# Designing a minibinder for Ribonuclease Z

The target is Ribonuclease Z from Bacteroidota.

Target sequence: MQITILGNASGGPFHGRHYSAQLLQLESQVYMIDCGEGTQMQIFKHRAKADACRQLFISHLHGDHIFGLLGMLTNWGHKKRTELLQLFSPPGLKEFVETSLRVCGVNLSYTLEFHEVDPTVAAIVFEDSKLTVSTIPLQHRCPSTGWLFREKIRPRNIRPEKIETYQIPYTSISAIKEGHDLVLANGTIIPNAELTLDPPPPKSYAYCSDTAFSEAVIEAVRGVDLLYHEATFTTEHSKEAEISKHSTAAQAAKVASQAAVGRLIMGHISGRYSSTDLHLAEARILFAKTDIAEEGHTFIV

Starting binder: SRPIVDIEEYGGRSNIEITADDEYVPIHIRYVEELLMEEYGMSESEVQVEREPAPGDRTILRWNVPRAPDLRDKIDDVVRF

Predicted structure:
């Protein structure tokens, strides 16, 4: 599981920072999280791979999280996309997208499926064979949700040297990974335990943008391997954070520490800051495993 | 290291990119090319691999093939052993 940061700005594209967008990659699958203005330009700039995206998760309907979406959808249409795209968001995204496409005379080559979620309730809203995705209720000026990605228990790993030893055909891989023995062409049975290793433990990622400090978020993200949390302000601007329903870097680190997360990455940086050195310094006092969610960086969960 | 699998589709084509440890490259080539030929009926000339060195004793493997249904899931299943 890997997270690529495409944008980490708040409110404006100052200091070379771009609006909120991320890619989560799990195996060959790609999931998008938010789609601020310029997201497709950031994909090209950082040579990121987003065409595999089948699910897109929107935290809330503020323009800095959605205004790149129409460009992304239209570009996939130009690429002759045929695969269904599922869009998850608070209520209102369907009206925004469908009205805009209709007014612009755009006919997509593929189907959009809208899943408008209740941002006030923590619930599983998507599941595939690899992971689940849940809502995280946030405290913001408009209906807002974070996104919790939990990987399912992985199949067993095949020892690569055994593939060469027994000339294992690709058609036998799935059964061996599910715990079955290998039957050779001559009828010889090779025990699964000789062929396989235990998989690594499942990973989890929580995305918490645009929120005031919330104790409910602490419970929702408890024990996750990687937390993304907004850190729009430093503690010097704690009153502005409170009034605007945003967080300080110290508050993001307090969430990470009290939830006992594996690692914190901070983004949604206010345009008032040319440097994030103060964000890091105050956060690392409370939670040492803290980094800035730098644009173009890929974090391994 | 686990292989990095990236598949881009444009028009009627798929670009399959796999970044893998050098020691496993022969297995990845065999499995991907066998899958493409046996399940998708692609010719030997269509499944020609391009190789590029990558940092950390790794290789980038590339195929450009006709677009096909379920290709992403099928490639993922055969490269993640």
């Amino acid at each position: 599981m890997q997270i690529t940061i495409l944008g980490n700005a708040s409110g404006g594209p100052f200091h070379g920072r771009h609006y909120s967008a991320q890619l989560l990659q799990l195996e060959s699958q790609v999931y998008m999280i938010d789609c601020g203005e310029g997201t497709q330009m950031q994909i090209f700039k950082h040579r990121a791979k987003a065409d595999a995206c089948r699910q897109l998760f929107i935290s809330h309907l503020h323009g800095d999280h959605i205004f790149g979406l129409l460009g992304m959808l239209t570009n996939w249409g130009h690429k002759k996309r045929t695969e269904l795209l599922q869009l998850f968001s608070p209520p209102g995204l369907k009206e925004f997208v469908e009205t805009s496409l209709r007014v612009c005379g755009v006919n997509l080559s593929y189907t959009l499926e809208f899943h408008e979620v209740d941002p006030t309730v923590a619930a599983i809203v998507f599941e595939d064979s690899k992971l689940t995705v849940s809502t995280i209720p946030l405290q913001h000026r408009c209906p807002s949700t974070g996104w919790l990605f939990r990987e399912k228990i992985r199949p067993r790993n095949i020892r690569p040297e055994k593939i060469e030893t027994y000339q294992i055909p690709y058609t036998s891989i799935s059964a061996i990974k599910e715990g079955h023995d290998l039957v050779l062409a001559n009828g010889t049975i090779i025990p699964n335990a000789e062929l396989t290793l235990d998989p690594p433990p499942p990973k989890s990622y929580a995305y918490c943008s645009d929120t005031a400090f919330s104790e409910a978020v602490i419970e929702a993200v408890r024990g996750v391997d990687l937390l993304y949390h907004e850190a729009t302000f430093t503690t010097e601007h704690s009153k502005e954070a409170e009034i605007s329903k945003h967080s300080t870097a110290a508050q993001a680190a307090k969430v990470a520490s009290q939830a006992a997360v594996g690692r914190l990455i901070m983004g949604h940086i206010s345009g008032r800051y040319s440097s994030t050195d103060l964000h890091l310094a105050e956060a690392r006092i409370l939670f040492a495993k803290t980094d800035i969610a730098e644009e173009g960086h890929t974090f391994i969960v | 290291s686990r292989p990095i699998v990236d598949i881009e589709e444009y028009g009627g084509r798929s670009n399959i990119e796999i970044t893998a440890d050098d020691e496993y490259v022969p297995i990845h080539i065999r499995y991907v090319e066998e899958l493409l030929m046996e399940e998708y009926g692609m010719s030997e000339s269509e499944v020609q691999v391009e190789r590029e060195p990558a940092p950390g004793d790794r290789t980038i493997l590339r195929w450009n093939v006709p677009r096909a249904p379920d290709l992403r899931d099928k490639i993922d299943d055969v490269v993640r052993f």

All structures and binding effects here are predicted by computer, not measured experimentally.

## The binder's helices and tail

Problem: What does D76N do in the binder's second helix?

Solution: It is expected to hurt, so the starting design remains the incumbent. Asp76 lies against the target's Glu27 and Ser28, hydrogen bonding to the Ser28 backbone. Asn76 avoids the like charge of Glu27 but bonds to the serine side chain instead, and the binder's Val5 loses touch with Ser28. The original arrangement may be worth more than relief from repulsion.

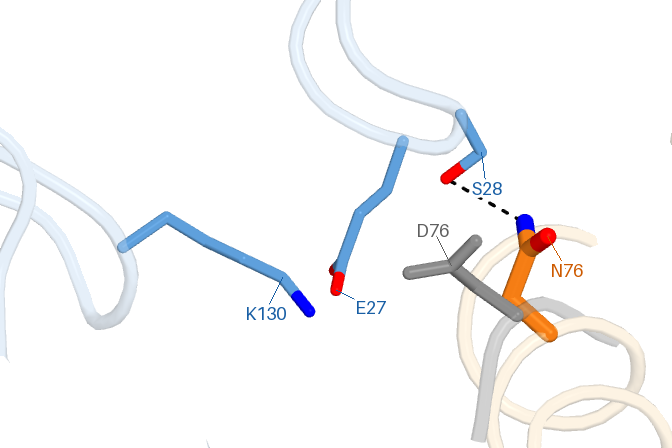
D76N near target Glu27 and Ser28, with the old side chain gray, the new one orange and target residues blue. The close-ups each come from a single predicted structure, whose polar contacts are dashed; the discussion ignores those that don't recur across predictions.

Problem: Does removing a charge from the first helix with E38Q matter?

Solution: Little difference is predicted, and the incumbent stays. Both side chains hydrogen bond to the target's Tyr170, suggesting that this contact needs no charge.

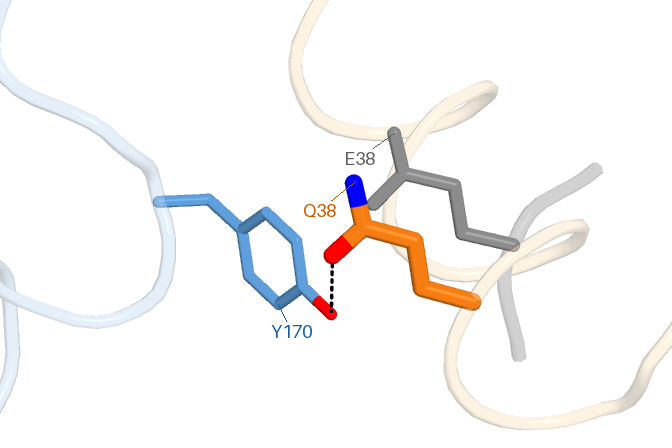
E38Q beside target Tyr170.

Problem: How does F81L fare at the binder's C terminus?

Solution: This change should hurt and is dropped. Phe81 rests on the target's hydrophobic Ile158, Pro160, Ile163 and Ile173. Leu81 gains a backbone bond to Ile158 but packs against only the last two. The ring probably covers this patch better.

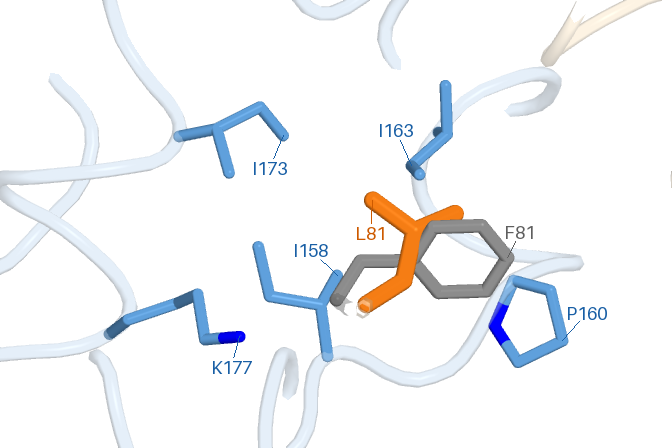
F81L among target Ile158, Pro160, Ile163 and Ile173.

Problem: What follows when R80D reverses the charge next door?

Solution: Predicted binding holds level, and the change is not kept. Asp80 trades packing against the target's Glu27 for a nearby like charge. The bond to target Lys177 survives, as it comes from the binder's backbone.

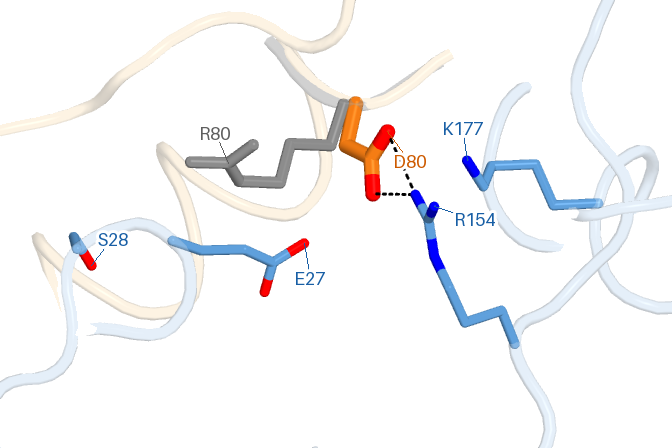
R80D near target Glu27 and Lys177.

Problem: What does D76R + D77L do to the second helix?

Solution: Together they are expected to hurt, and both are discarded. Arg76 loses the contacts with target Glu27 and Ser28, while binder position 77 only grazes target Ile173 either way. The binder shifts, and its first strand loses contacts with target Ser28 and Lys49. Losing Asp76 is a plausible cause given D76N, but this step cannot separate the two changes.

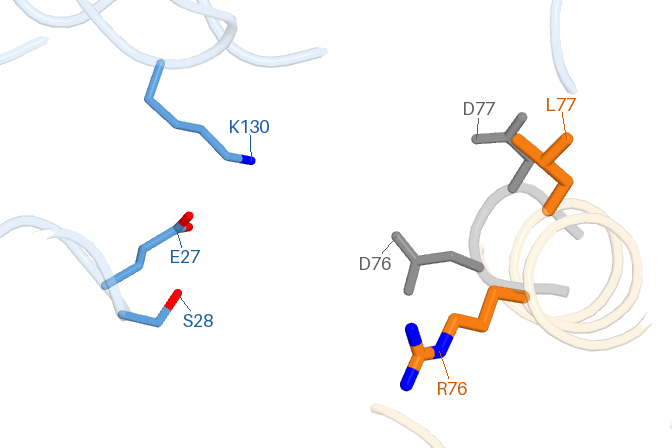
D76R + D77L with target Glu27, Ser28 and Lys130.

Problem: How does R30N affect the first helix?

Solution: The expected effect is neutral, so Arg30 stays. Its hydrogen bond to the target's Gln167 disappears and Asn30 finds no lasting partner, which suggests the bond is dispensable.

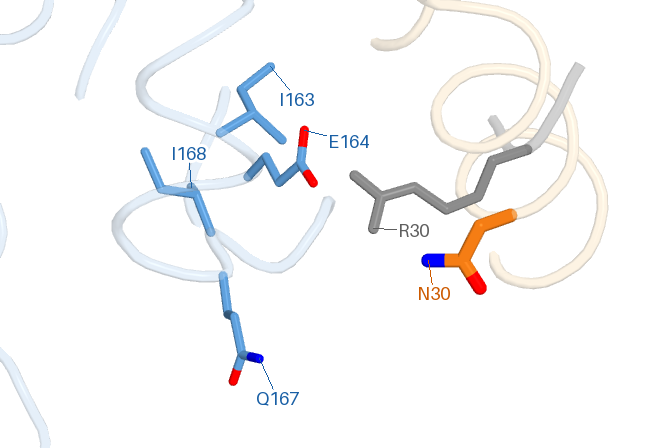
R30N near target Glu164 and Gln167.

## The first strand and its surroundings

Problem: What happens when D6Y puts a ring on the first strand?

Solution: It is expected to help greatly, and this design becomes the incumbent. Asp6 touches only the target's Lys49. Tyr6 keeps that contact, reaches target Ala52 and hydrogen bonds to the backbone of Asp51 and Ala52. A broad ring with a polar tip seems to suit this loop. Elsewhere, binder Asp77 gains a salt bridge to target Lys177, while binder Glu8 loses one to Lys49.

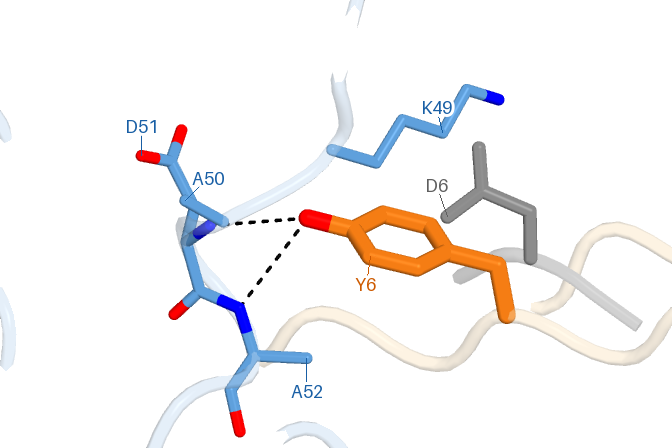
D6Y beside target Lys49, Asp51 and Ala52.

Problem: With Tyr6 in the binder, what does E8N do?

Solution: It should neither help nor hurt, and is set aside. Glu8 sits against the similarly charged target Asp51, whereas Asn8 touches target Ala52. Neighboring binder residues gain hydrogen bonds, so the contacts alone do not explain the flat result.

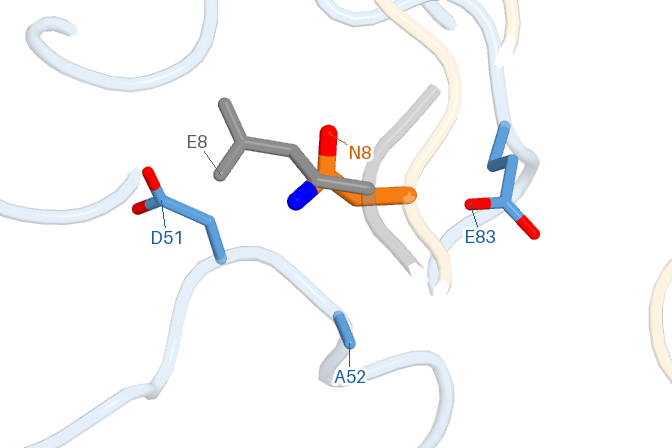
E8N near target Asp51 and Ala52.

Problem: How does R72H fare nearby on the second helix?

Solution: The prediction hardly moves, leaving the incumbent in place. Arg72 lies near the target's positive Arg54 but forms a salt bridge with its Glu83. His72 instead hydrogen bonds to target Ser28 and Arg54. The gains and losses may cancel.

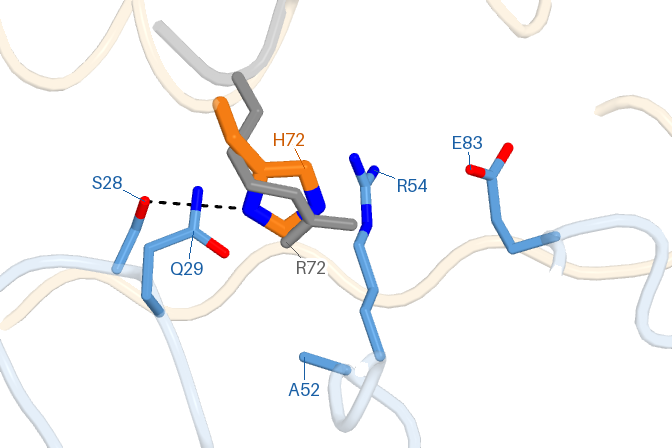
R72H among target Ser28, Arg54 and Glu83.

## Across the first helix and the strands

Problem: Does trimming a first-helix side chain with I27V matter?

Solution: No real effect is expected, and Ile27 is retained. Valine loses contact with the target's Glu164 but still meets its Ile163, perhaps the more useful partner for a nonpolar group.

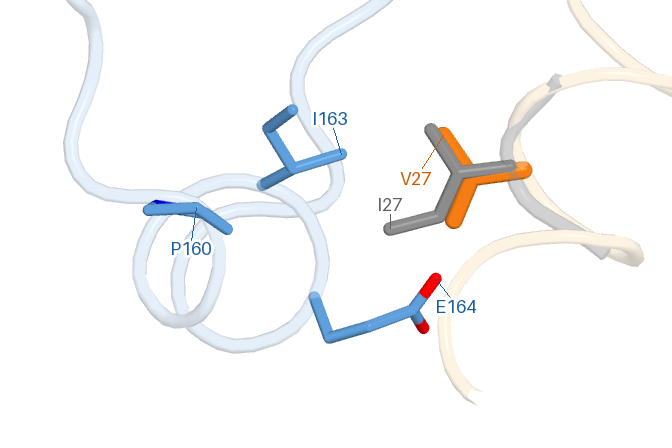
I27V beside target Ile163 and Glu164.

Problem: What does E9Y do on the first strand?

Solution: This one is predicted to hurt and is not adopted. Like Glu9, Tyr9 leans on the target's Glu83, now without the like charge. However, binder Asp77 loses its salt bridge and backbone bond to target Lys177. The cost may therefore arise away from the changed site.

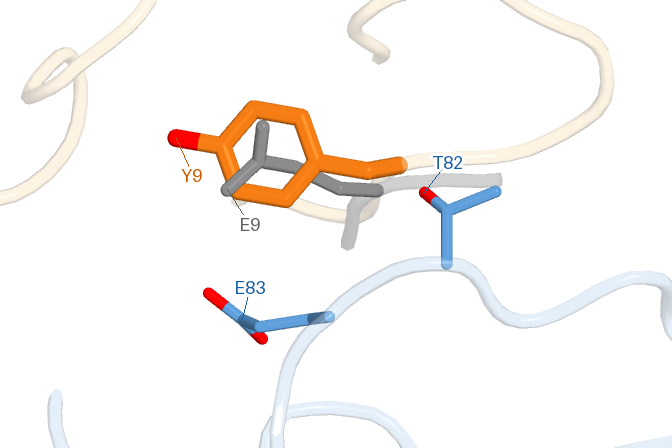
E9Y near target Thr82 and Glu83.

Problem: On the second strand, what comes of E17S?

Solution: Modelled binding is much the same, and the incumbent stands. Glu17 forms a salt bridge with the target's Lys49, while the short serine makes no stable contact. That charge pair apparently contributes little, as is common where water competes for the charges.

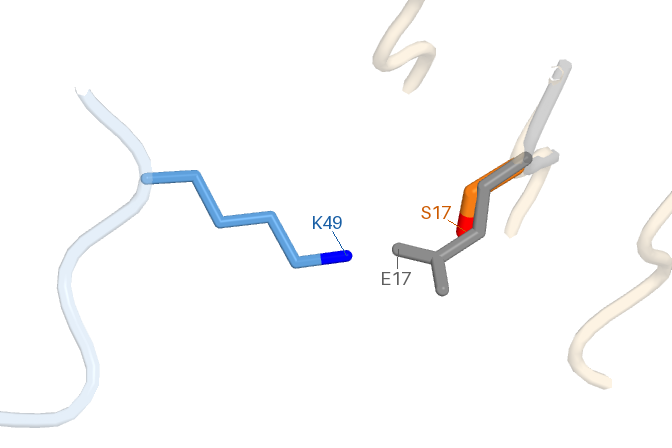
E17S with target Lys49.

Problem: How does Y10F + Y31L, spanning the first strand and first helix, fare?

Solution: The pair is expected to help, and both join the incumbent. Tyr10 only brushes the target, whereas Phe10 settles against its Asp51, Lys79 and Arg81. Leu31 keeps target Tyr170 and Ile173 but gives up Tyr31's contacts with Ile163, Ile168 and Pro169. Binder Gly11, Ile27 and Arg30 also gain contacts. Shedding a hydroxyl may let the strand's ring sit closer, and leucine may let the helix resettle, but neither change is tested alone.

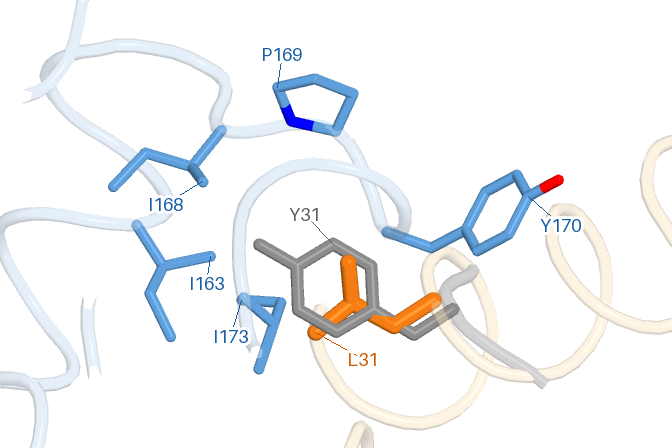
Y31L among target Ile163, Ile168, Pro169, Tyr170 and Ile173.

## Around the target's Tyr170 and Glu27

Problem: What does shortening a first-helix acid with E38D do?

Solution: Next to nothing is expected to change, so Glu38 stays. Either acid rests against the target's Tyr170. Binder Glu39 loses its hydrogen bonds to that tyrosine without evident cost.

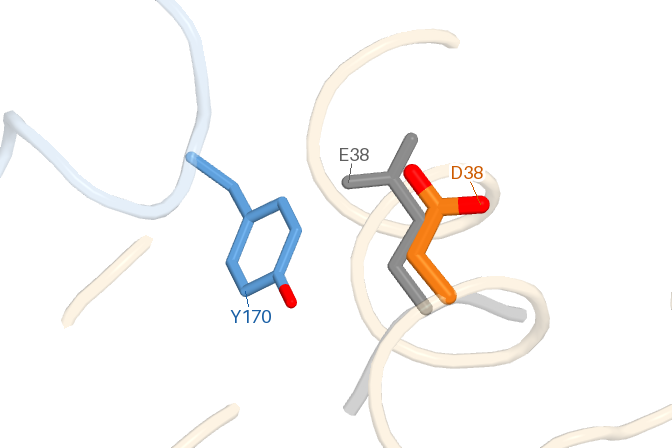
E38D beside target Tyr170.

Problem: What is the effect of R80F in the tail?

Solution: It should help, and it is carried forward. Like arginine, Phe80 lies against target Glu27 and bonds through its backbone to target Lys177. Binder Arg2 exchanges a hydrogen bond to target Asn157 for a salt bridge to Glu27. Since R80D was neutral in an earlier background, the ring may matter more than the lost positive charge, though the contacts leave this unsettled.

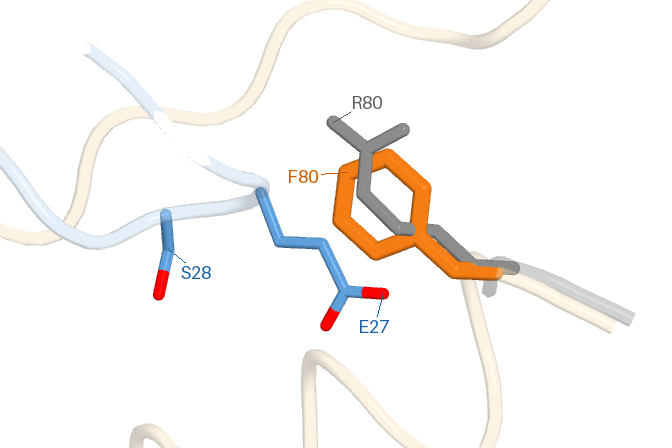
R80F near target Glu27 and Ser28.

Problem: Does neutralizing a first-helix acid with E39Q alter anything?

Solution: The predicted result is a tie, and the incumbent is kept. Gln39 preserves the packing and backbone bond to the target's Tyr170 but loses the side-chain hydrogen bond, which again looks dispensable.

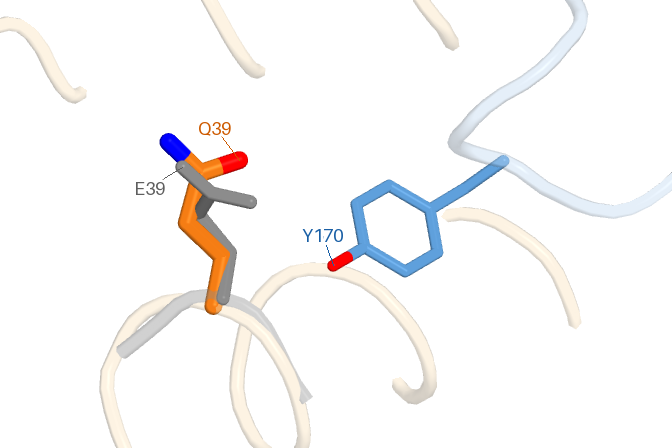
E39Q beside target Tyr170.

## The whole interface

The best design carries D6Y + Y10F + Y31L + R80F. It is predicted to bind far better than the start, with a confidently modelled interface.

Final binder: SRPIVYIEEFGGRSNIEITADDEYVPIHIRLVEELLMEEYGMSESEVQVEREPAPGDRTILRWNVPRAPDLRDKIDDVVFF

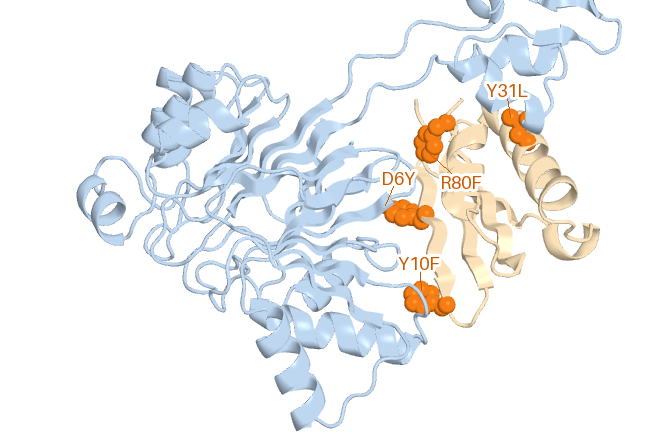
The final complex, with the target pale blue, the binder pale orange and side chains that differ from the start as orange spheres.

The predictions most strongly favor tyrosine at binder position 6, which in the final model hydrogen bonds to target Gln25 and packs against Gln25, Val30 and Lys49. They also favor binder Phe10 and Leu31 as a pair, the former on the target's Lys79 to Arg81 stretch and the latter against its Tyr170 and Ile173. The binder's tail does best with two rings: Phe80 beside target Glu27, and Phe81 on the target's hydrophobic Ile158, Pro160 and Ile163.

Binder positions 8, 17, 27, 30, 38, 39 and 72 tolerate the substitutions tried. The predictions argue against shrinking binder Phe81 to leucine, putting tyrosine in place of binder Glu9, or replacing binder Asp76, which bonds to the target's Ser28 backbone. Both of those acids sit near target acids, so a nearby like charge is not reason enough to change a residue.